Engineer: The target is the head decoration protein from Elstera: MAKTLTQSAVALQIVHETDAKYCREEASLLRGHAYPAGLILGIVTEDGADKGKFGPHDPTATDGRAAVAAILIYRQYPDDTVPVSGPPVRVAVLRRGPASVTEGSLIRHPSIDTVAEKAAQDADLLATLGIRVLPQA

The starting binder is a nanobody, numbered sequentially along its chain: QVQLVESGGGLVQAEGSLRLSCLVSGDISNVQLLGWYRQAPGKQREFVARIMSLDVTRYADSVRGRFTISKDNSKKTLYLQMGSLQPEDTAVYYCRLIGRDDYWGQGTQVTVSS

The predicted pose of the binder on its target:
């Protein structure tokens, strides 16, 4: 049985960033998800052990991750998967602007798949985080 | 602070219609998403419909074509028009607002009899 091989990028394409110490944060990830570079992240706001951790943005989630909160900068594993168990996973995220990223380097939730929905999400990234999405370079 | 109050639930026959309302009060700046979710007894809360920025809508596959989400900014009200209702639509329906924080209403019961 043949597999389709897809290699994710090693990093988000950040075009402009006024101050990396301000724009980037170290963050903890929810385990048991795939984390390609450029993945749009939400933050868990639901009380419990995972509150404050970041995971894949999911507009249908009920734990707080339906709001855009950050973008993952670097690939974590060769297959992008963070195992369900293990030590805390600490990563660099683009947490706020002023910053600009390329549209082609973003990984969105599969339900954000029309031009109109992508535009709505880009507006949210700018309004909420100060991160501008630039056309494909 | 934001408060969300749902209304319009009730008992309805299969193939019937209901319109749910969600009155929003408080500061609604920076809203990313307004939505409806539902929870049937013994099940997890599930997505029904949403309005995103730029008034972009999406529906769960199970309700597409039967339900319509809308809002009236002058009345600060989110609506869910539910048509062609079936017993499997029976649930508590919750209004949600995602902005600076994540807010939920207390829910309104919808019961669809066969």

How does it sit?

Analyst: Everything here, structures and outcomes alike, is a computed prediction without experimental confirmation. The binder's CDR2 lies along an alanine-rich target helix around A120, with its R50 and R58 forming salt bridges to target E117. Framework residues Y37, F47 and W104 cover the target's P59 to T62 loop, while Q32 in CDR1 and I98 in CDR3 reach the loop around A67.

Engineer: What do M52R in CDR2 and I98F in CDR3 do together?

Analyst: The modelled interaction gets much weaker. M52 rests against target I112 and A120, and I98 against A66 and A67, but the candidate has no reliable placement. Added charge or bulk may suit these nonpolar patches poorly, though neither mutation is isolated.

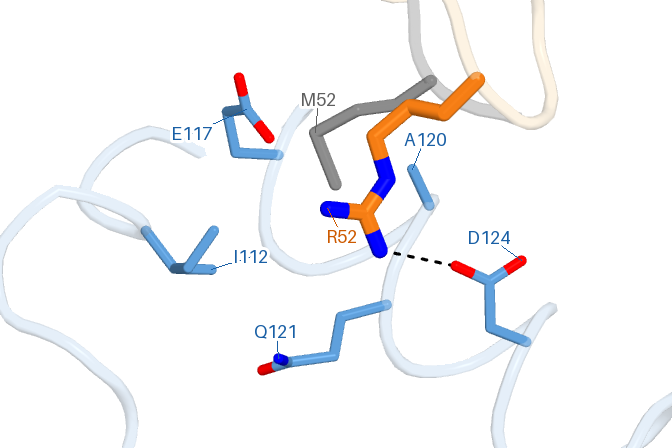
M52R near target I112, A120 and D124, with the old side chain gray, the new one orange and target residues blue. Only one of the repeated predictions is pictured each time, with dashes for its possible hydrogen bonds; only those that persist from model to model count as bonds in the text.

Engineer: And L54F, in CDR2?

Analyst: It comes out behind in the prediction. The ring keeps leucine's contacts with target A119 and A120 and adds A123, so touching more of the helix does not guarantee a better fit.

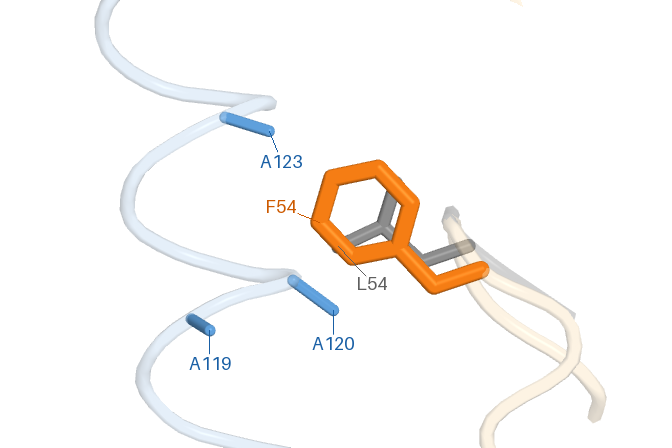
L54F beside target A119, A120 and A123.

Engineer: What about Q32L, in CDR1?

Analyst: It is predicted to be harmful. Leucine touches target D124 and T128 but gives up A67 and cannot replace glutamine's hydrogen bond to the V68 backbone, a likely cost.

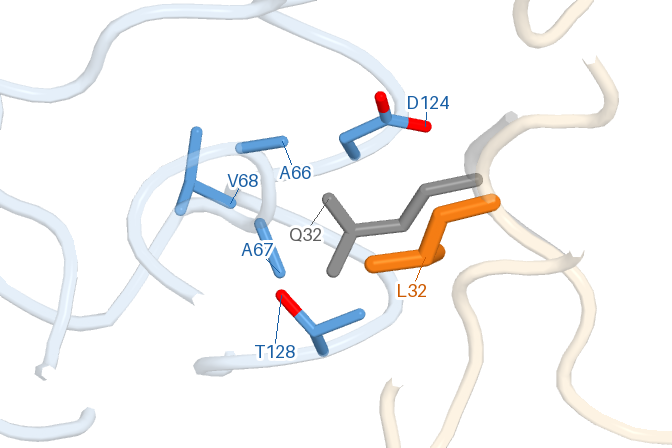
Q32L with target A67, V68, D124 and T128.

Engineer: And Q32R?

Analyst: This candidate is predicted to bind more tightly and becomes the parent sequence. Arginine, a long hydrogen-bond donor, keeps target V68 and A67 while reaching T128. The binder resettles: its L33 meets target A66, and its R50 trades P59 and E117 for a bond to the A66 backbone. A firmer hold on that loop may explain the gain.

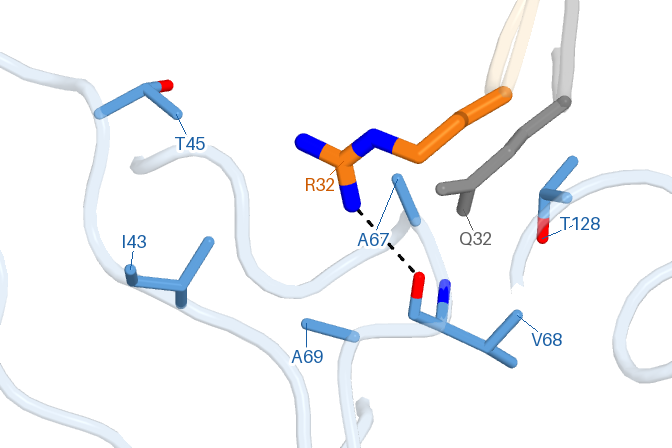
Q32R near target A67, V68 and T128, with the old binder overlaid on the new pose.

Engineer: How does L54G fare with D102R in CDR3?

Analyst: The pair is predicted to destabilize the complex severely, leaving its arrangement uncertain. Glycine removes the side chain touching target A119 and A123, while arginine reverses the charge of an aspartate hydrogen-bonded to target T45. Either could be responsible.

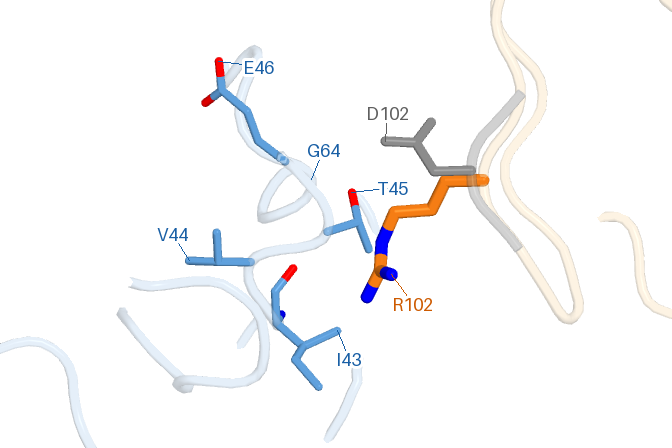
D102R near target T45 and E46, with the variant overlaid on the earlier pose.

Engineer: What does V31I do in CDR1?

Analyst: It falls far behind in the prediction. Valine only grazes target T128, and isoleucine finds no lasting partner. The binder moves, costing R32 its hold on target A67 and V68, and L33 its contact with A66. Why one extra carbon does this is unclear.

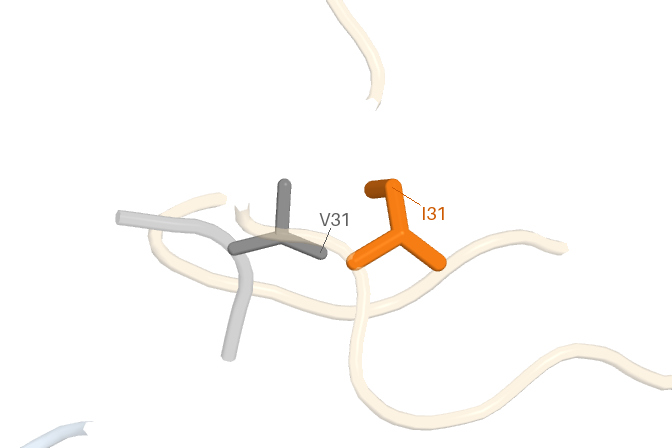
V31I, with no target residue close enough to draw.

Engineer: What about R32Y with L33V?

Analyst: Predicted binding is much weaker. Tyrosine still bonds to the target's V68 backbone but loses A67, and the shorter valine leaves A66 and merely brushes D124. In the altered arrangement, binder R50 also lets go of A66 and D124. The V68 bond is evidently not enough.

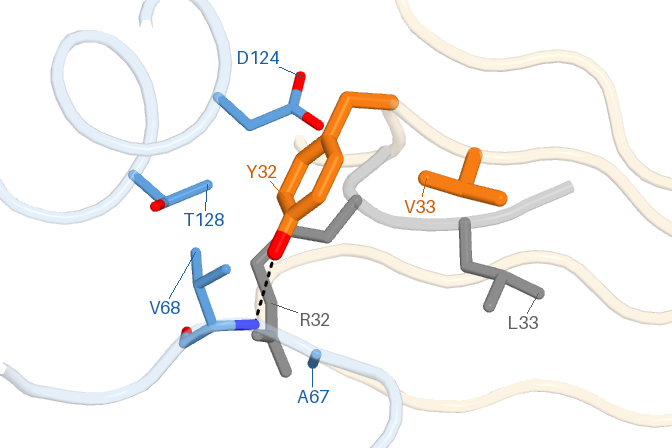
R32Y and L33V near target A67, V68 and D124, with the old binder overlaid on the new pose.

Engineer: And D101Y, in CDR3?

Analyst: The modelled interaction weakens sharply. Neither side chain stays in contact with the target, yet the binder repositions and its R32 and L33 lose the A66 to V68 loop. The effect seems indirect, perhaps through the shape of CDR3.

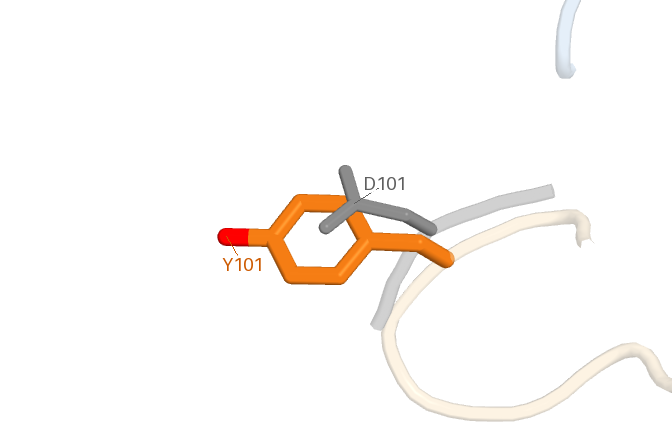
D101Y, with the old binder overlaid on the new pose and no target residue close enough to draw.

Engineer: What happens with D102Y?

Analyst: It is predicted to be very harmful. Aspartate touches and hydrogen-bonds to target T45, whereas with tyrosine the model cannot place the binder reliably. A compact carboxylate probably suits that threonine better than a large ring.

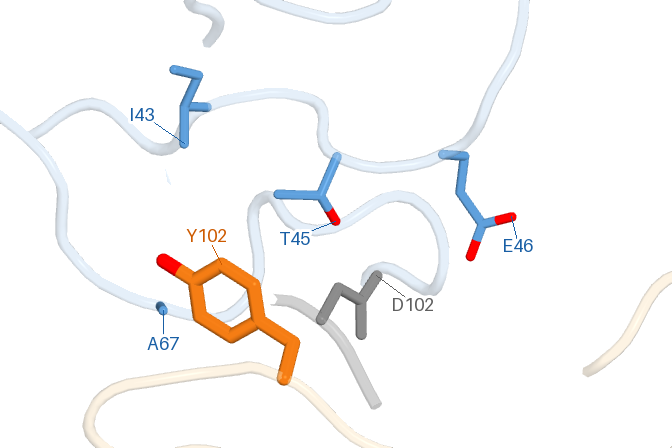
D102Y near target I43, T45 and E46.

Engineer: And R96Y, also in CDR3?

Analyst: That comes out far behind in the prediction, with no dependable binding geometry. Arginine donates a hydrogen bond to the target's T62 backbone, which the stiffer tyrosine may be unable to reproduce.

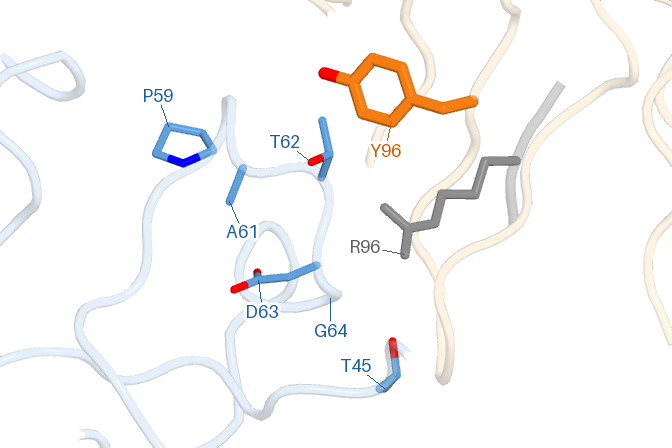
R96Y near target A61, T62 and D63.

Engineer: How about R32K together with R50F?

Analyst: Together they are predicted to destabilize the complex greatly. Lysine keeps target A67 and T128 but drops the V68 bond. Phenylalanine touches P59 in place of arginine's A66 bond and D124 salt bridge. Both lose polar anchors, so the blame cannot be divided.

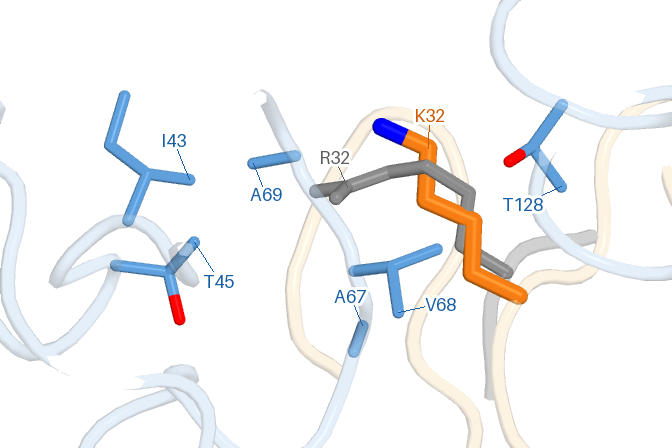
R32K beside target A67, V68 and T128.

Engineer: What does R96T give?

Analyst: A much weaker modelled interaction. Threonine loses the bond to target T62, probably because it is too short. The binder also slides, and its R32 and R50 lose their backbone bonds to V68 and A66.

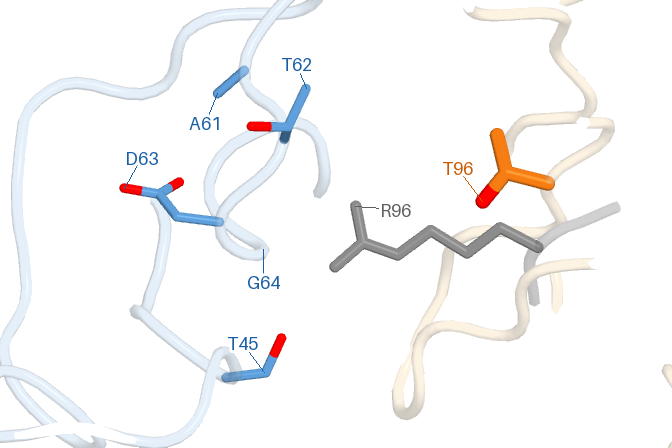
R96T near target A61, T62 and G64.

Engineer: And D102W?

Analyst: It is predicted to bind far more weakly, and no clear arrangement emerges. Like tyrosine and arginine, tryptophan is larger than aspartate and lacks its negative charge, so size or charge could matter beside target T45.

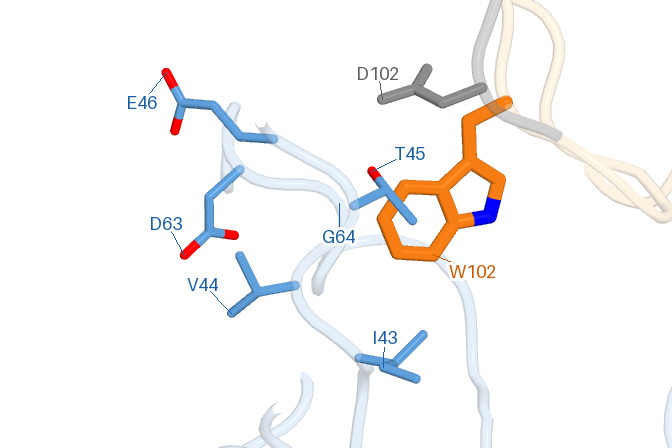
D102W near target T45, E46 and D63, with the variant overlaid on the earlier pose.

Engineer: What about R50K, in CDR2?

Analyst: The prediction puts it far behind, with the binder's position unresolved. Arginine engages both the target's A66 backbone and D124. Lysine keeps the charge, which suggests that the guanidinium group's reach and multiple donors matter.

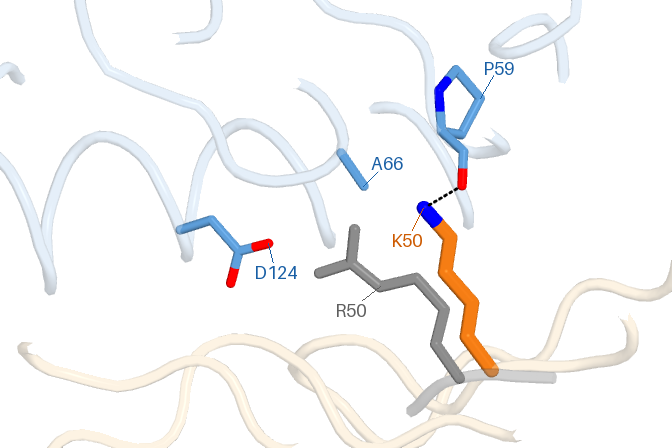
R50K with target P59, A66 and D124.

Engineer: And R58G in CDR2, combined with R96F?

Analyst: The combination is predicted to be highly harmful and yields no trustworthy placement. Glycine removes a side chain engaging target P59, S111, I112 and E117, and phenylalanine cannot donate the T62 bond. Other mutations of binder R96 do badly alone, so this says little about R58G.

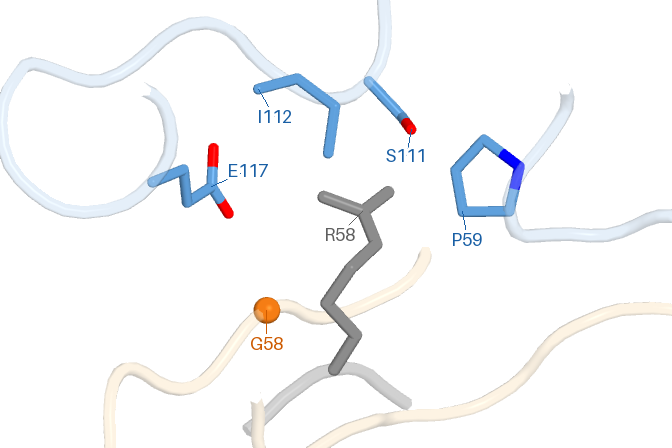
R58G with target P59, S111, I112 and E117.

Engineer: What about V31I with D55G in CDR2?

Analyst: The modelled interaction gets stronger, and this becomes the parent sequence. Isoleucine only skims target T128, as valine does, position 55 has no persistent partner either way, and binder R50 loses its D124 salt bridge. These contacts do not explain the gain. Since V31I alone does badly, D55G makes the difference in this background, perhaps by easing the CDR2 turn.

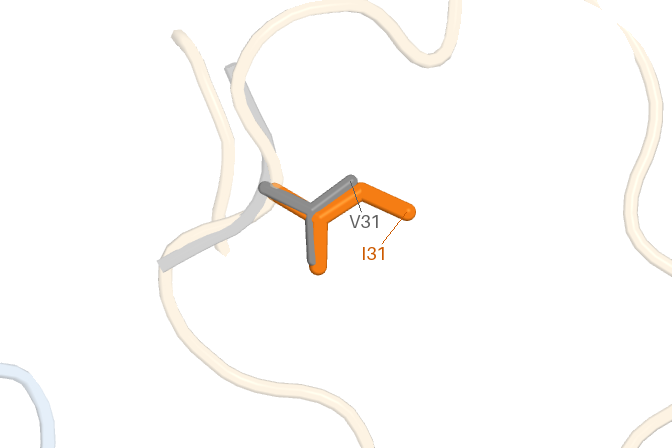
V31I, with no target residue near enough to show.

Engineer: And R58F?

Analyst: It comes out ahead in the prediction and is carried forward. Arginine's hydrogen bonds to target S111 and salt bridge to E117 disappear, but the ring lies against P59, S111, I112 and E117. Covering proline and isoleucine with a nonpolar face plausibly outweighs those polar links.

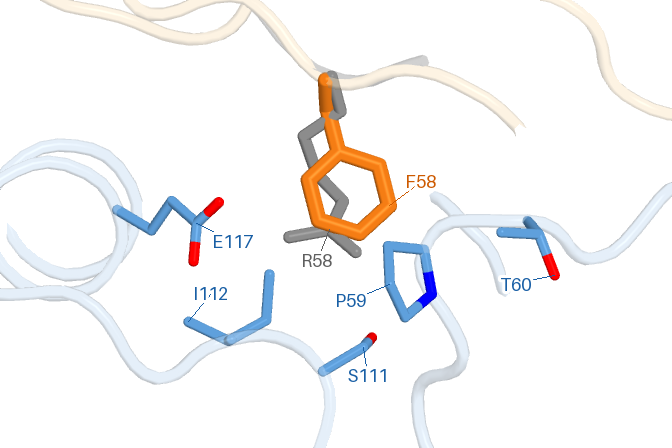
R58F among target P59, S111, I112 and E117.

Engineer: Which design is best overall?

Analyst: The one carrying V31I, Q32R, D55G and R58F, far ahead of the start in the prediction and with a confidently modelled interface: QVQLVESGGGLVQAEGSLRLSCLVSGDISNIRLLGWYRQAPGKQREFVARIMSLGVTFYADSVRGRFTISKDNSKKTLYLQMGSLQPEDTAVYYCRLIGRDDYWGQGTQVTVSS

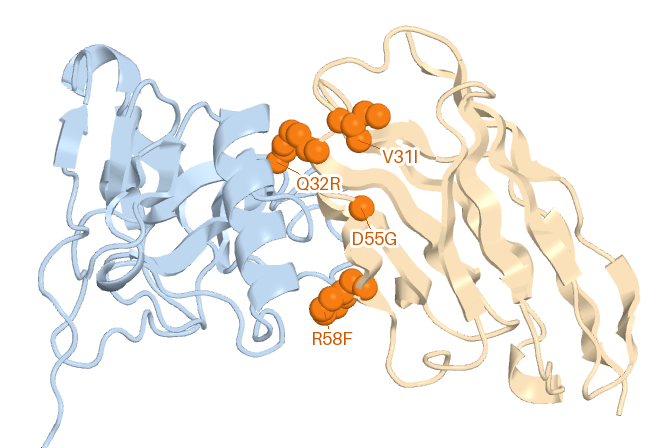
The whole final complex, with the target pale blue, the binder pale orange and side chains that differ from the start as orange spheres.

Engineer: So what does this target want from a binder?

Analyst: The predictions favor long hydrogen-bond donors directed at its loop backbones: binder R32 to target A67 and V68, R50 to A66, and R96 to T62. They also favor compact D102 against target T45 and aromatic F58 over P59 and I112. Along the target helix, binder M52, L54 and V56 supply moderate nonpolar side chains, and S53 bonds to D124. Binder Y37 and F47 cover target T60 to T62, though neither is varied here.

The predictions argue against replacing those three arginines, even with lysine at 50, and against aromatic rings at binder positions 54, 96, 101 and 102. Positions with little target contact need care too: I31 is favored only alongside G55.